# Sequential mutation of a minibinder against Group-specific protein

The target is Group-specific protein, and the sequence used here may be one domain of it: MIIVDGSWTFDTDLMIQYAEKDERTSYERDMLNQFRKYSYWRYCQIRDCVNPRKCKRLKLNDVRERLEEEEENLIFTTDILKISNEEVFFILDFIETYFELVS

The starting minibinder has 87 residues: MSDEERKSELFKEAARIFREMVKVYKENKGKDPKERKKRLREYKKKLYSKFDQLFDIAKRQGDESLINVVSILKEIVTFVYIEIIND

Co-folded model of the target and the binder:
Amino acid sequence: MIIVDGSWTFDTDLMIQYAEKDERTSYERDMLNQFRKYSYWRYCQIRDCVNPRKCKRLKLNDVRERLEEEEENLIFTTDILKISNEEVFFILDFIETYFELVS
Amino acid sequence: MSDEERKSELFKEAARIFREMVKVYKENKGKDPKERKKRLREYKKKLYSKFDQLFDIAKRQGDESLINVVSILKEIVTFVYIEIIND
Repeated sequence: MIIVDGSWTFDTDLMIQYAEKDERTSYERDMLNQFRKYSYWRYCQIRDCVNPRKCKRLKLNDVRERLEEEEENLIFTTDILKISNEEVFFILDFIETYFELVS
Repeated sequence: MSDEERKSELFKEAARIFREMVKVYKENKGKDPKERKKRLREYKKKLYSKFDQLFDIAKRQGDESLINVVSILKEIVTFVYIEIIND
């Protein structure tokens, strides 16, 4: 999958190949680091679209607590993402798993 | 099985597999990296297979909302996999 987002261009299949290697060149490590920075930014945008009141960056434990509190605001978020309320819960479940990893 | 029942099952299975992938990573951190990587790759393959089946249903139904959701889920799984596969 090719991601083009402003000045960012990534081949996710290539990023996976670099990440799976035991040893990486300096170039490959730099590309993975750039992709990691992009991925965190992109993840925050997805999270903020699901809960737009939280436009400020949040610590990951704070985000989980707010997602549980802000369940009533999911209708507002679904208008932005063009997805149903039920579908937002699937996204929140995967986001919860991500927070479990980084916490 | 109806398309609606199949979609619901695919989402539940994907969520379970994703949680298991993260759990396996956490439980095997600092252990044999070759066996850990092999297991993580198998979880990623299973997840992508579930997403492909969801994409197939969404395209047949013309359901653009479902396409968007599955794309976002695939992005999240991909971000996590890249973080953990060789850590």

The structures and the binding outcomes described here are all computed estimates of interface quality, and no experiment stands behind them.

## 1. F11S

F11 sits on helix 1 of the binder, where its ring lies against the target's F90. The mutation replaces this large aromatic side chain with a small polar one.

Upon F11S, the complex with the target is predicted to form about as readily, so the parent stays unchanged. S11 still reaches F90, and on helix 3 L73 now touches F90 while T78 touches F35. These neighbouring contacts possibly make up for the lost ring.

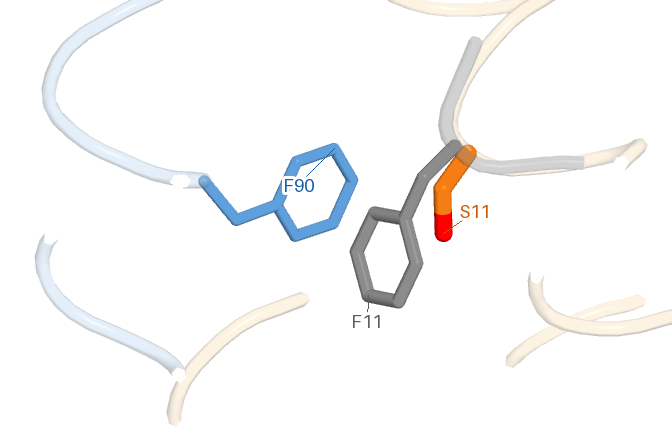
Close-up of F11S beside the target's F90, with the old side chain in gray, the new one in orange and the target in blue. In every panel, a dashed line is a polar contact in that particular model; the discussion ignores those that don't recur across predictions.

## 2. R36M + Q53E + I84M

R36 and Q53, both on helix 2, have no steady contact with the target. I84, near the end of helix 3, lies against the target's L101.

With the three mutations in place, the binder is predicted to match the running best, and the parent is kept. M84 still contacts L101, as expected when one hydrophobic side chain replaces another, and positions 36 and 53 remain without contacts. The salt bridge from K37 to the target's D22 disappears, but the prediction shows no clear cost.

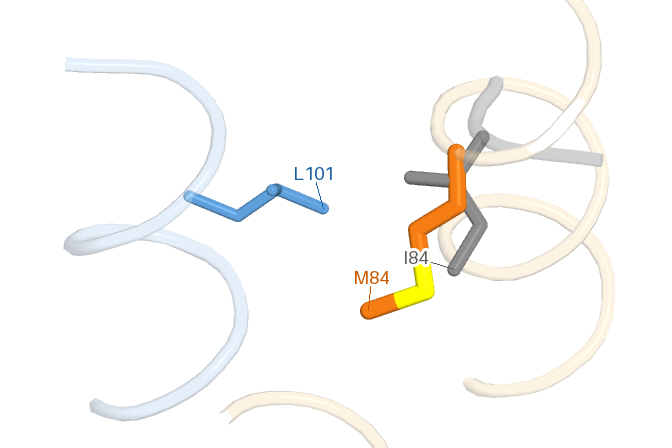
Close-up of I84M beside the target's L101.

## 3. S65E + I82V

S65 opens helix 3 and hydrogen-bonds to the target's E87. I82, further along the helix, fills a pocket formed by M15, I16, A19 and F35 of the target.

If S65E and I82V are made, binding to the target is likely to be comparable, by prediction, and the parent stands. V82 keeps all four contacts despite being smaller. E65 loses the hydrogen bond and brings a negative charge close to E87, but it gains contact with K82 and I83 of the target, which may balance the repulsion.

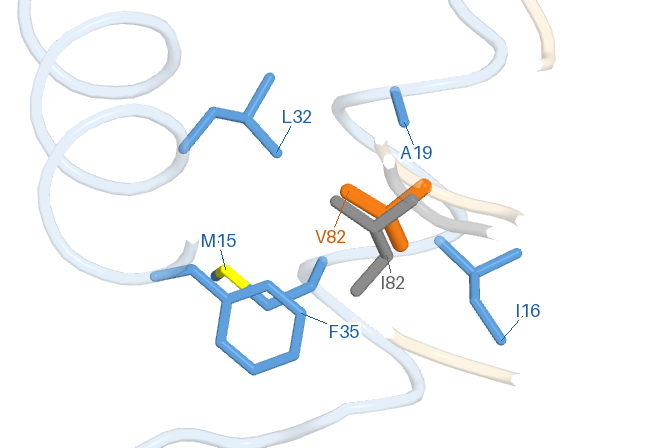
Close-up of I82V with the target's M15, I16, A19, L32 and F35.

## 4. I76Y

I76 is in the middle of helix 3, where it touches the target's F94. Tyrosine is much larger and adds a hydroxyl group.

The complex formed by the target and the binder bearing I76Y is predicted to be looser than with the running best, and the mutation is dropped. Y76 in fact gains contacts, touching Y43, I95 and Y98 as well as F94, and its side chain hydrogen-bonds to the backbone of F94 and I95. Meanwhile V80 loses L101. The ring may simply be too bulky here, since the extra contacts bring no predicted benefit.

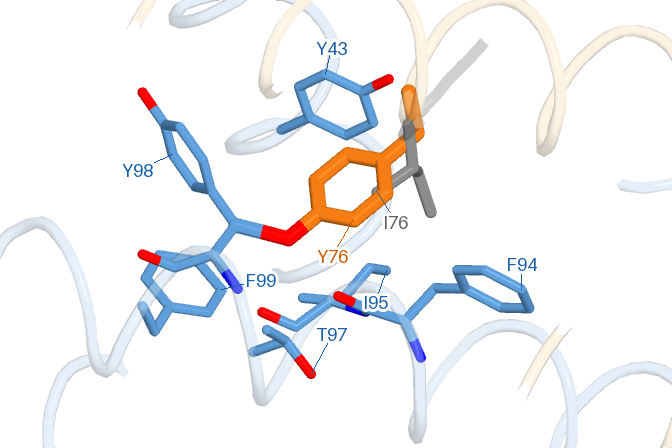
Close-up of I76Y with the target's Y43, F94, I95, T97, Y98 and F99.

## 5. A15G + K37F + Y48M

A15, on helix 1, contacts the target's F94. K37, on helix 2, forms a salt bridge with D22, and Y48, also on helix 2, makes only slight contact with I16.

Upon these three mutations, the complex with the target is predicted to form more readily, and the mutant becomes the new parent. G15 now only grazes D93 and F94, F37 lies against E20 in place of the salt bridge, and M48 touches I16 as lightly as before. Elsewhere, K44 gains a salt bridge with E20 and I82 reaches L32. The contacts do not show which mutation deserves the credit.

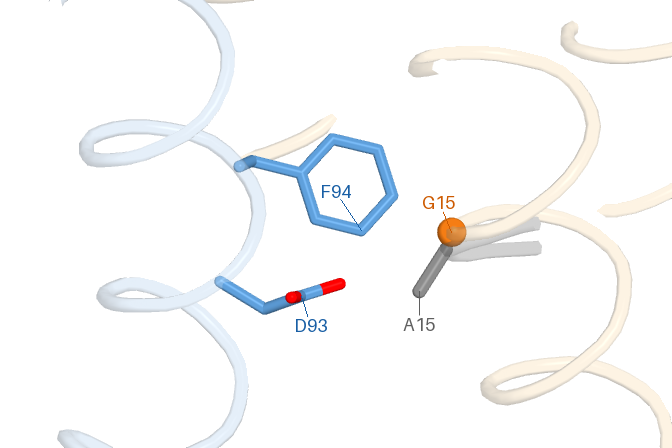
Close-up of A15G with the target's D93 and F94.

## 6. V69F + Y81M + I82V

All three residues are on helix 3. V69 touches the target's I83 and E87; Y81 lies against I16 and E20 and hydrogen-bonds to E20; I82 fills its pocket, now including L32 and R36.

With V69F, Y81M and I82V in place, the binder is predicted to underperform the running best by a wide margin, and the parent is retained. The binder shifts on the target. F69 moves to L81 and I91, M81 loses E20 altogether, and V82 loses A19 and L32. Methionine cannot replace tyrosine's hydrogen bond, which may contribute, but the three effects cannot be separated.

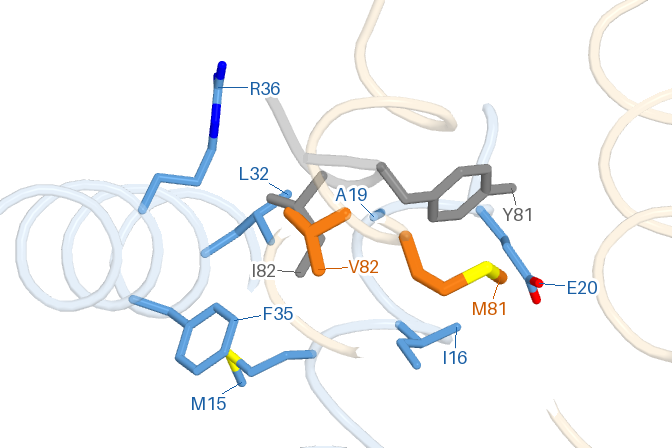
Close-up of Y81M and I82V with the target's M15, I16, A19, E20, L32, F35 and R36.

## 7. L73A

L73, on helix 3, lies against I91 and F94 of the target. Alanine removes most of its side chain.

If L73A is made, binding to the target is likely to be better, by prediction, and the mutant becomes the parent. A73 keeps F94 but gives up I91. A14 on helix 1 now reaches F94 too, although K26 loses its hydrogen bond to the backbone of E100. A smaller residue may relieve crowding near F94.

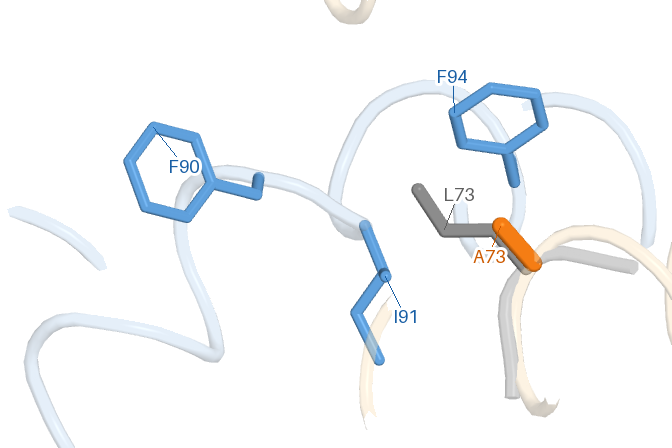
Close-up of L73A with the target's F90, I91 and F94.

## 8. F37K + I76L

F37, on helix 2, lies against the target's E20; the mutation restores the original lysine. I76, on helix 3, touches F94, I95 and Y98.

The complex formed by the target and the binder bearing F37K and I76L is predicted to be tighter than with the running best, and the pair is carried forward. K37 regains the salt bridge with D22 and hydrogen-bonds to the backbone of E20. L76 exchanges Y98 for I46 while keeping F94 and I95. A positive charge suits the acidic pair E20 and D22, though the gain cannot be assigned to either mutation.

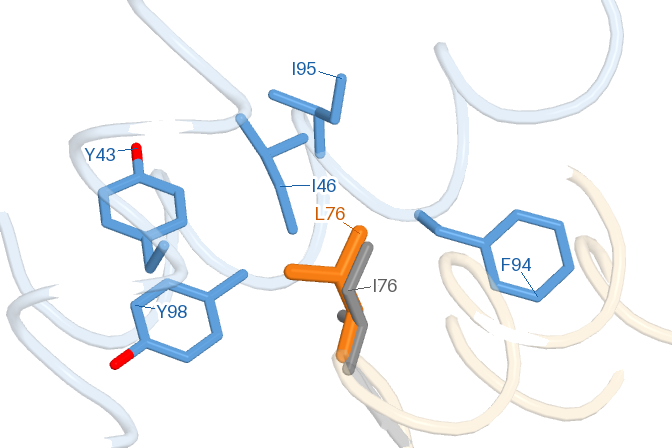
Close-up of I76L with the target's Y43, I46, F94, I95 and Y98.

## 9. F18V + T78S

F18, on helix 1, lies against F94 and T97 of the target. T78, on helix 3, touches I16 and F35.

Upon F18V and T78S, the complex with the target is predicted to form far less readily, and the parent is unchanged. V18 keeps F94 but no longer reaches T97, while S78 is left with faint contact to T12 and I16. Both side chains shrink, so lost hydrophobic contact is a plausible cause, with the two shares unknown.

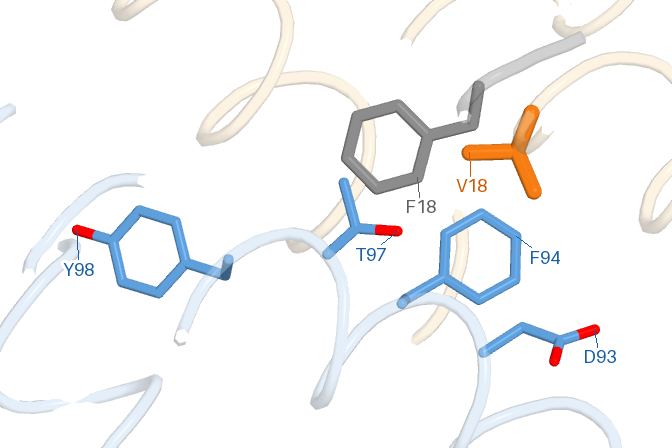
Close-up of F18V with the target's D93, F94, T97 and Y98.

## 10. F18L + K26Y + Y81K

F18 touches F94 and T97. K26, also on helix 1, contacts L101 and hydrogen-bonds to the backbone of E100. Y81, on helix 3, contacts I16 and E20 and hydrogen-bonds to E20.

With the three mutations in place, the binder is predicted to underperform the running best by a wide margin, and the parent stays. The model no longer places the binder on the target with any certainty, so the new contacts cannot be read and no single mutation can be blamed.

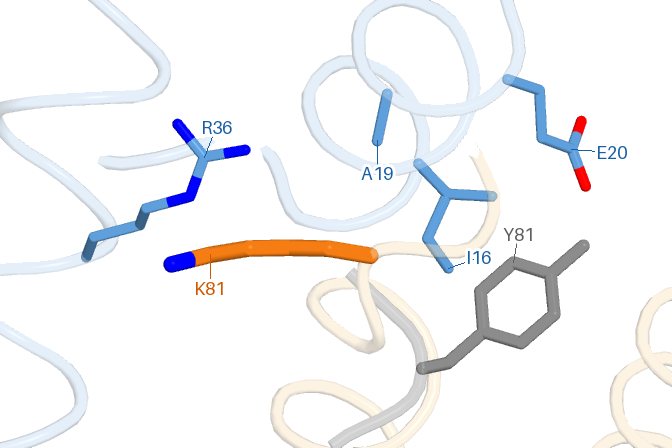
Close-up of Y81K, with the mutant laid onto the earlier design's pose, beside the target's I16, A19, E20 and R36.

## 11. K26Y

Here K26Y is tested alone. The lysine it replaces contacts L101 and hydrogen-bonds to the backbone of E100.

If K26Y is made, binding to the target is likely to be much poorer, by prediction, and the parent is retained. Y26 has no steady contact with the target, and K7, A14 and Y25 on the same helix lose F90, F94 and L101 respectively. Tyrosine lacks lysine's positive charge, which probably suits the acidic end of the target's helix near E100.

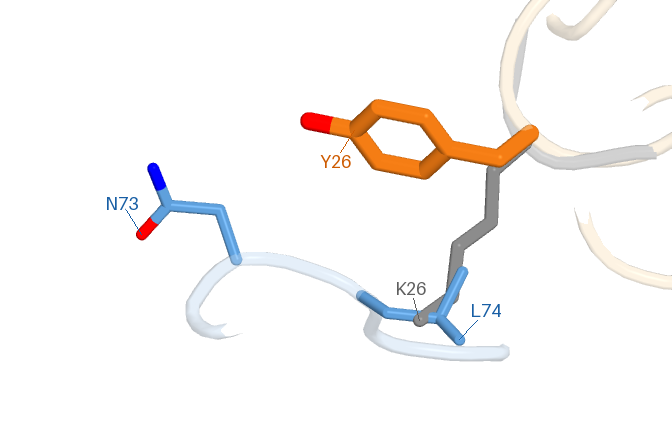
Close-up of K26Y, with the old binder laid onto the new pose, beside the target's N73 and L74.

## 12. F11Y + D63V + L76R

F11 touches F90. D63, in the loop before helix 3, places its negative charge close to the target's E87. L76 lies among I46, F94 and I95.

The complex formed by the target and the binder bearing these mutations is predicted to be looser than with the running best, and the parent is kept. Y11 still touches F90, and V63 has no steady contact. R76 leaves all three hydrophobic partners for Y43 and the backbone of S39. A charged side chain fits poorly with that greasy surface, a likely but unisolated cause.

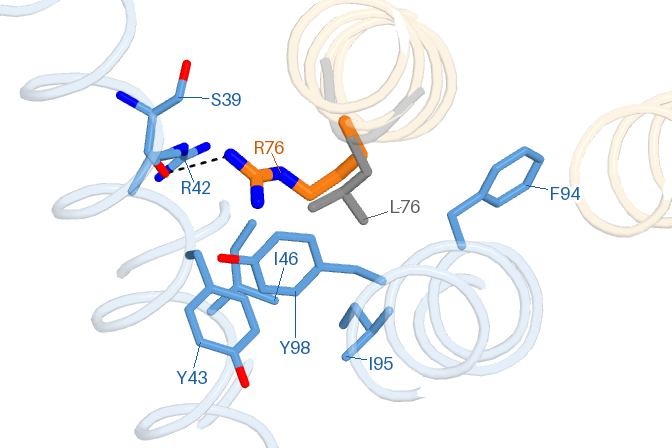
Close-up of L76R with the target's S39, R42, Y43, I46, F94, I95 and Y98.

## 13. K44R + A73L

K44, on helix 2, forms a salt bridge with the target's E20. A73 touches F94, and the second mutation restores the starting leucine there.

Upon K44R and A73L, the complex with the target is predicted to form far less readily, and neither mutation is kept. R44 trades the salt bridge for contact with I16. L73 gains F90 and I91, yet A14 loses F94 and K26 loses its hydrogen bond to E100. Renewed crowding at position 73 is possible, but the loss at K44 may matter as well.

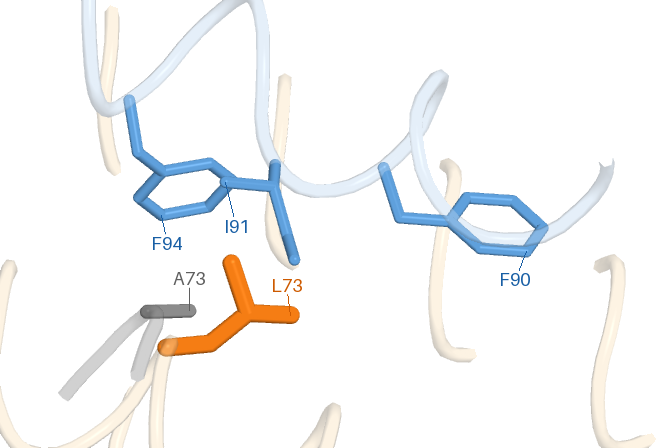
Close-up of A73L with the target's F90, I91 and F94.

## 14. F11S

This repeats the first mutation on the current parent, in which F11 again lies against F90.

With F11S in place, the binder is predicted to underperform the running best by a wide margin, and the parent remains. S11 still touches F90, but K7 loses that residue and K37 loses its hydrogen bond to the backbone of E20. The smaller, polar side chain offers F90 less, though this alone does not explain why the same mutation was neutral before.

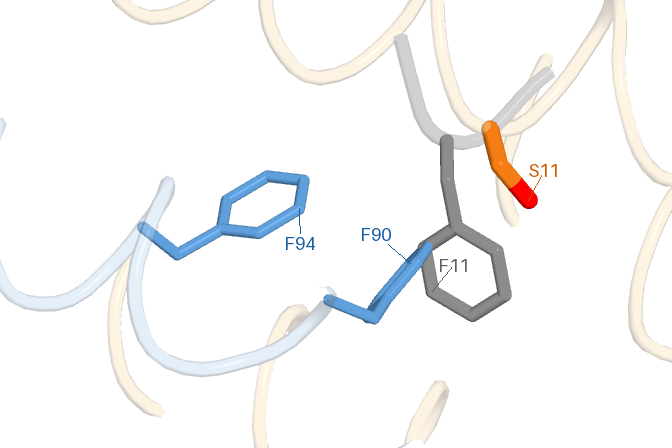
Close-up of F11S in the current parent with the target's F90 and F94.

## 15. I82V + I84M

I82 fills the pocket of M15, I16, A19 and F35. I84 lies against L101.

If both mutations are made, binding to the target is likely to be poorer, by prediction, and the parent stands. V82 now touches only A19 and R36, while M84 keeps L101. Valine's smaller size may leave the pocket underfilled. Each mutation was neutral in earlier company, so the harm may depend on the pairing or on the changed parent.

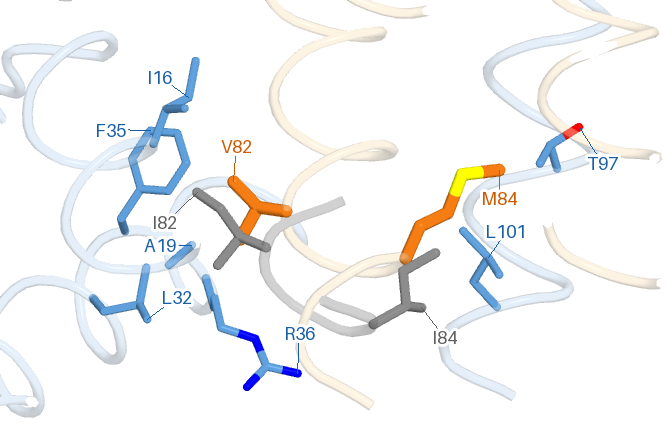
Close-up of I82V and I84M with the target's I16, A19, L32, F35, R36, T97 and L101.

## 16. E75D

E75, on helix 3, touches the target's I3 and forms a salt bridge with R42. Aspartate keeps the charge on a shorter side chain.

The complex formed by the target and the binder bearing E75D is predicted to be far looser than with the running best, and the mutation is rejected. D75 touches I2 instead, and the salt bridge is gone. The shorter side chain probably cannot reach R42.

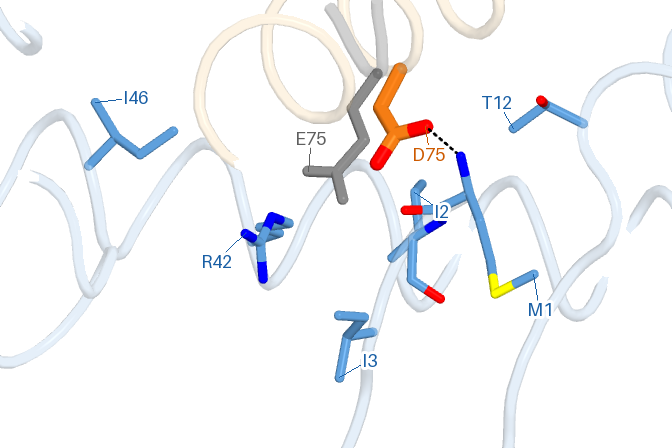
Close-up of E75D with the target's M1, I2, I3, T12, R42 and I46.

## 17. S65D

S65 hydrogen-bonds to the target's E87 at the start of helix 3. Aspartate puts a negative charge there.

Upon S65D, the complex with the target is predicted to form less readily, and the parent is unchanged. D65 touches K82 but loses the hydrogen bond to E87, an acidic residue unlikely to welcome another negative charge. On helix 1, A14 also loses F94.

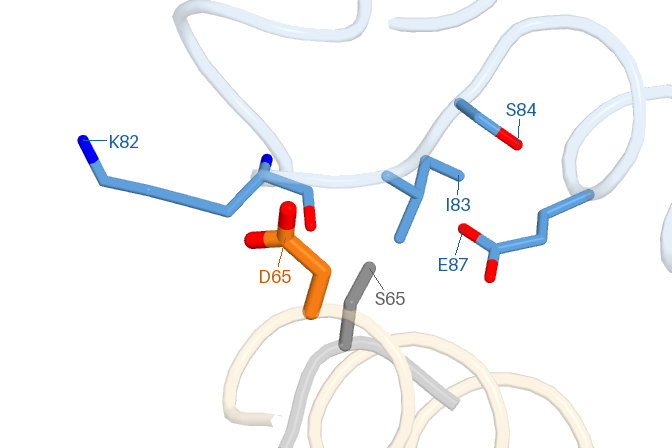
Close-up of S65D with the target's K82, I83, S84 and E87.

## The best design

The best design is the parent established by F37K + I76L. Relative to the start it carries A15G, Y48M, L73A and I76L, with K37 back to its original identity, and it is predicted to bind far better than the starting minibinder: MSDEERKSELFKEAGRIFREMVKVYKENKGKDPKERKKRLREYKKKLMSKFDQLFDIAKRQGDESLINVVSIAKELVTFVYIEIIND

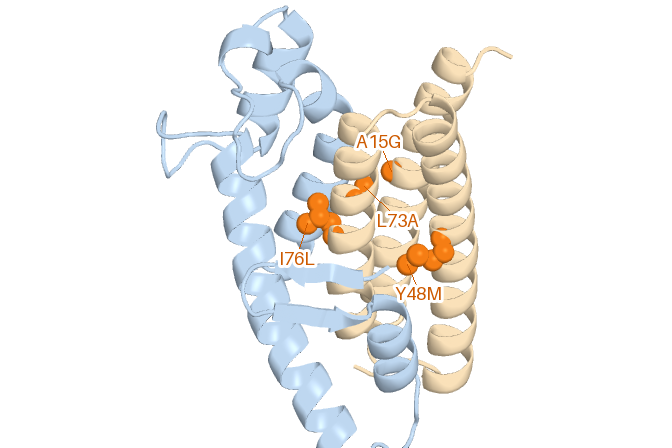
The whole final complex, with the target in pale blue, the binder in pale orange and the side chains that differ from the start shown as orange spheres.

## What this target wants from a binder

The predictions favor a binder whose helix 3 lies along the target's hydrophobic surface, with helix 1 covering F90, F94, T97 and L101. Position 76 favors a medium-sized aliphatic side chain: tyrosine alone is predicted to be worse, and arginine also fails, though in company. Position 73 favors alanine, since removing leucine helps by itself and restoring it accompanies a large loss. Position 82 tolerates valine in one setting but not in others, so isoleucine is the safer choice.

On helix 1, phenylalanine at 11 matters in the final design, although serine was neutral at the start. Phenylalanine at 18 also looks valuable, but its replacements were never tested alone.

Charge needs equal care. Lysine at 26 is strongly favored over tyrosine near E100, and glutamate at 75 over the shorter aspartate opposite R42. Lysines at 37 and 44 suit the acidic E20 and D22, with less certainty: phenylalanine at 37 was part of an improved mutant, and arginine at 44 was tried only alongside A73L. Near E87, serine at 65 is favored over aspartate, while glutamate was neutral in company. What the predictions advise against is bulk at 76, charge buried among hydrophobic residues, and any trimming of side chains that reach a salt bridge.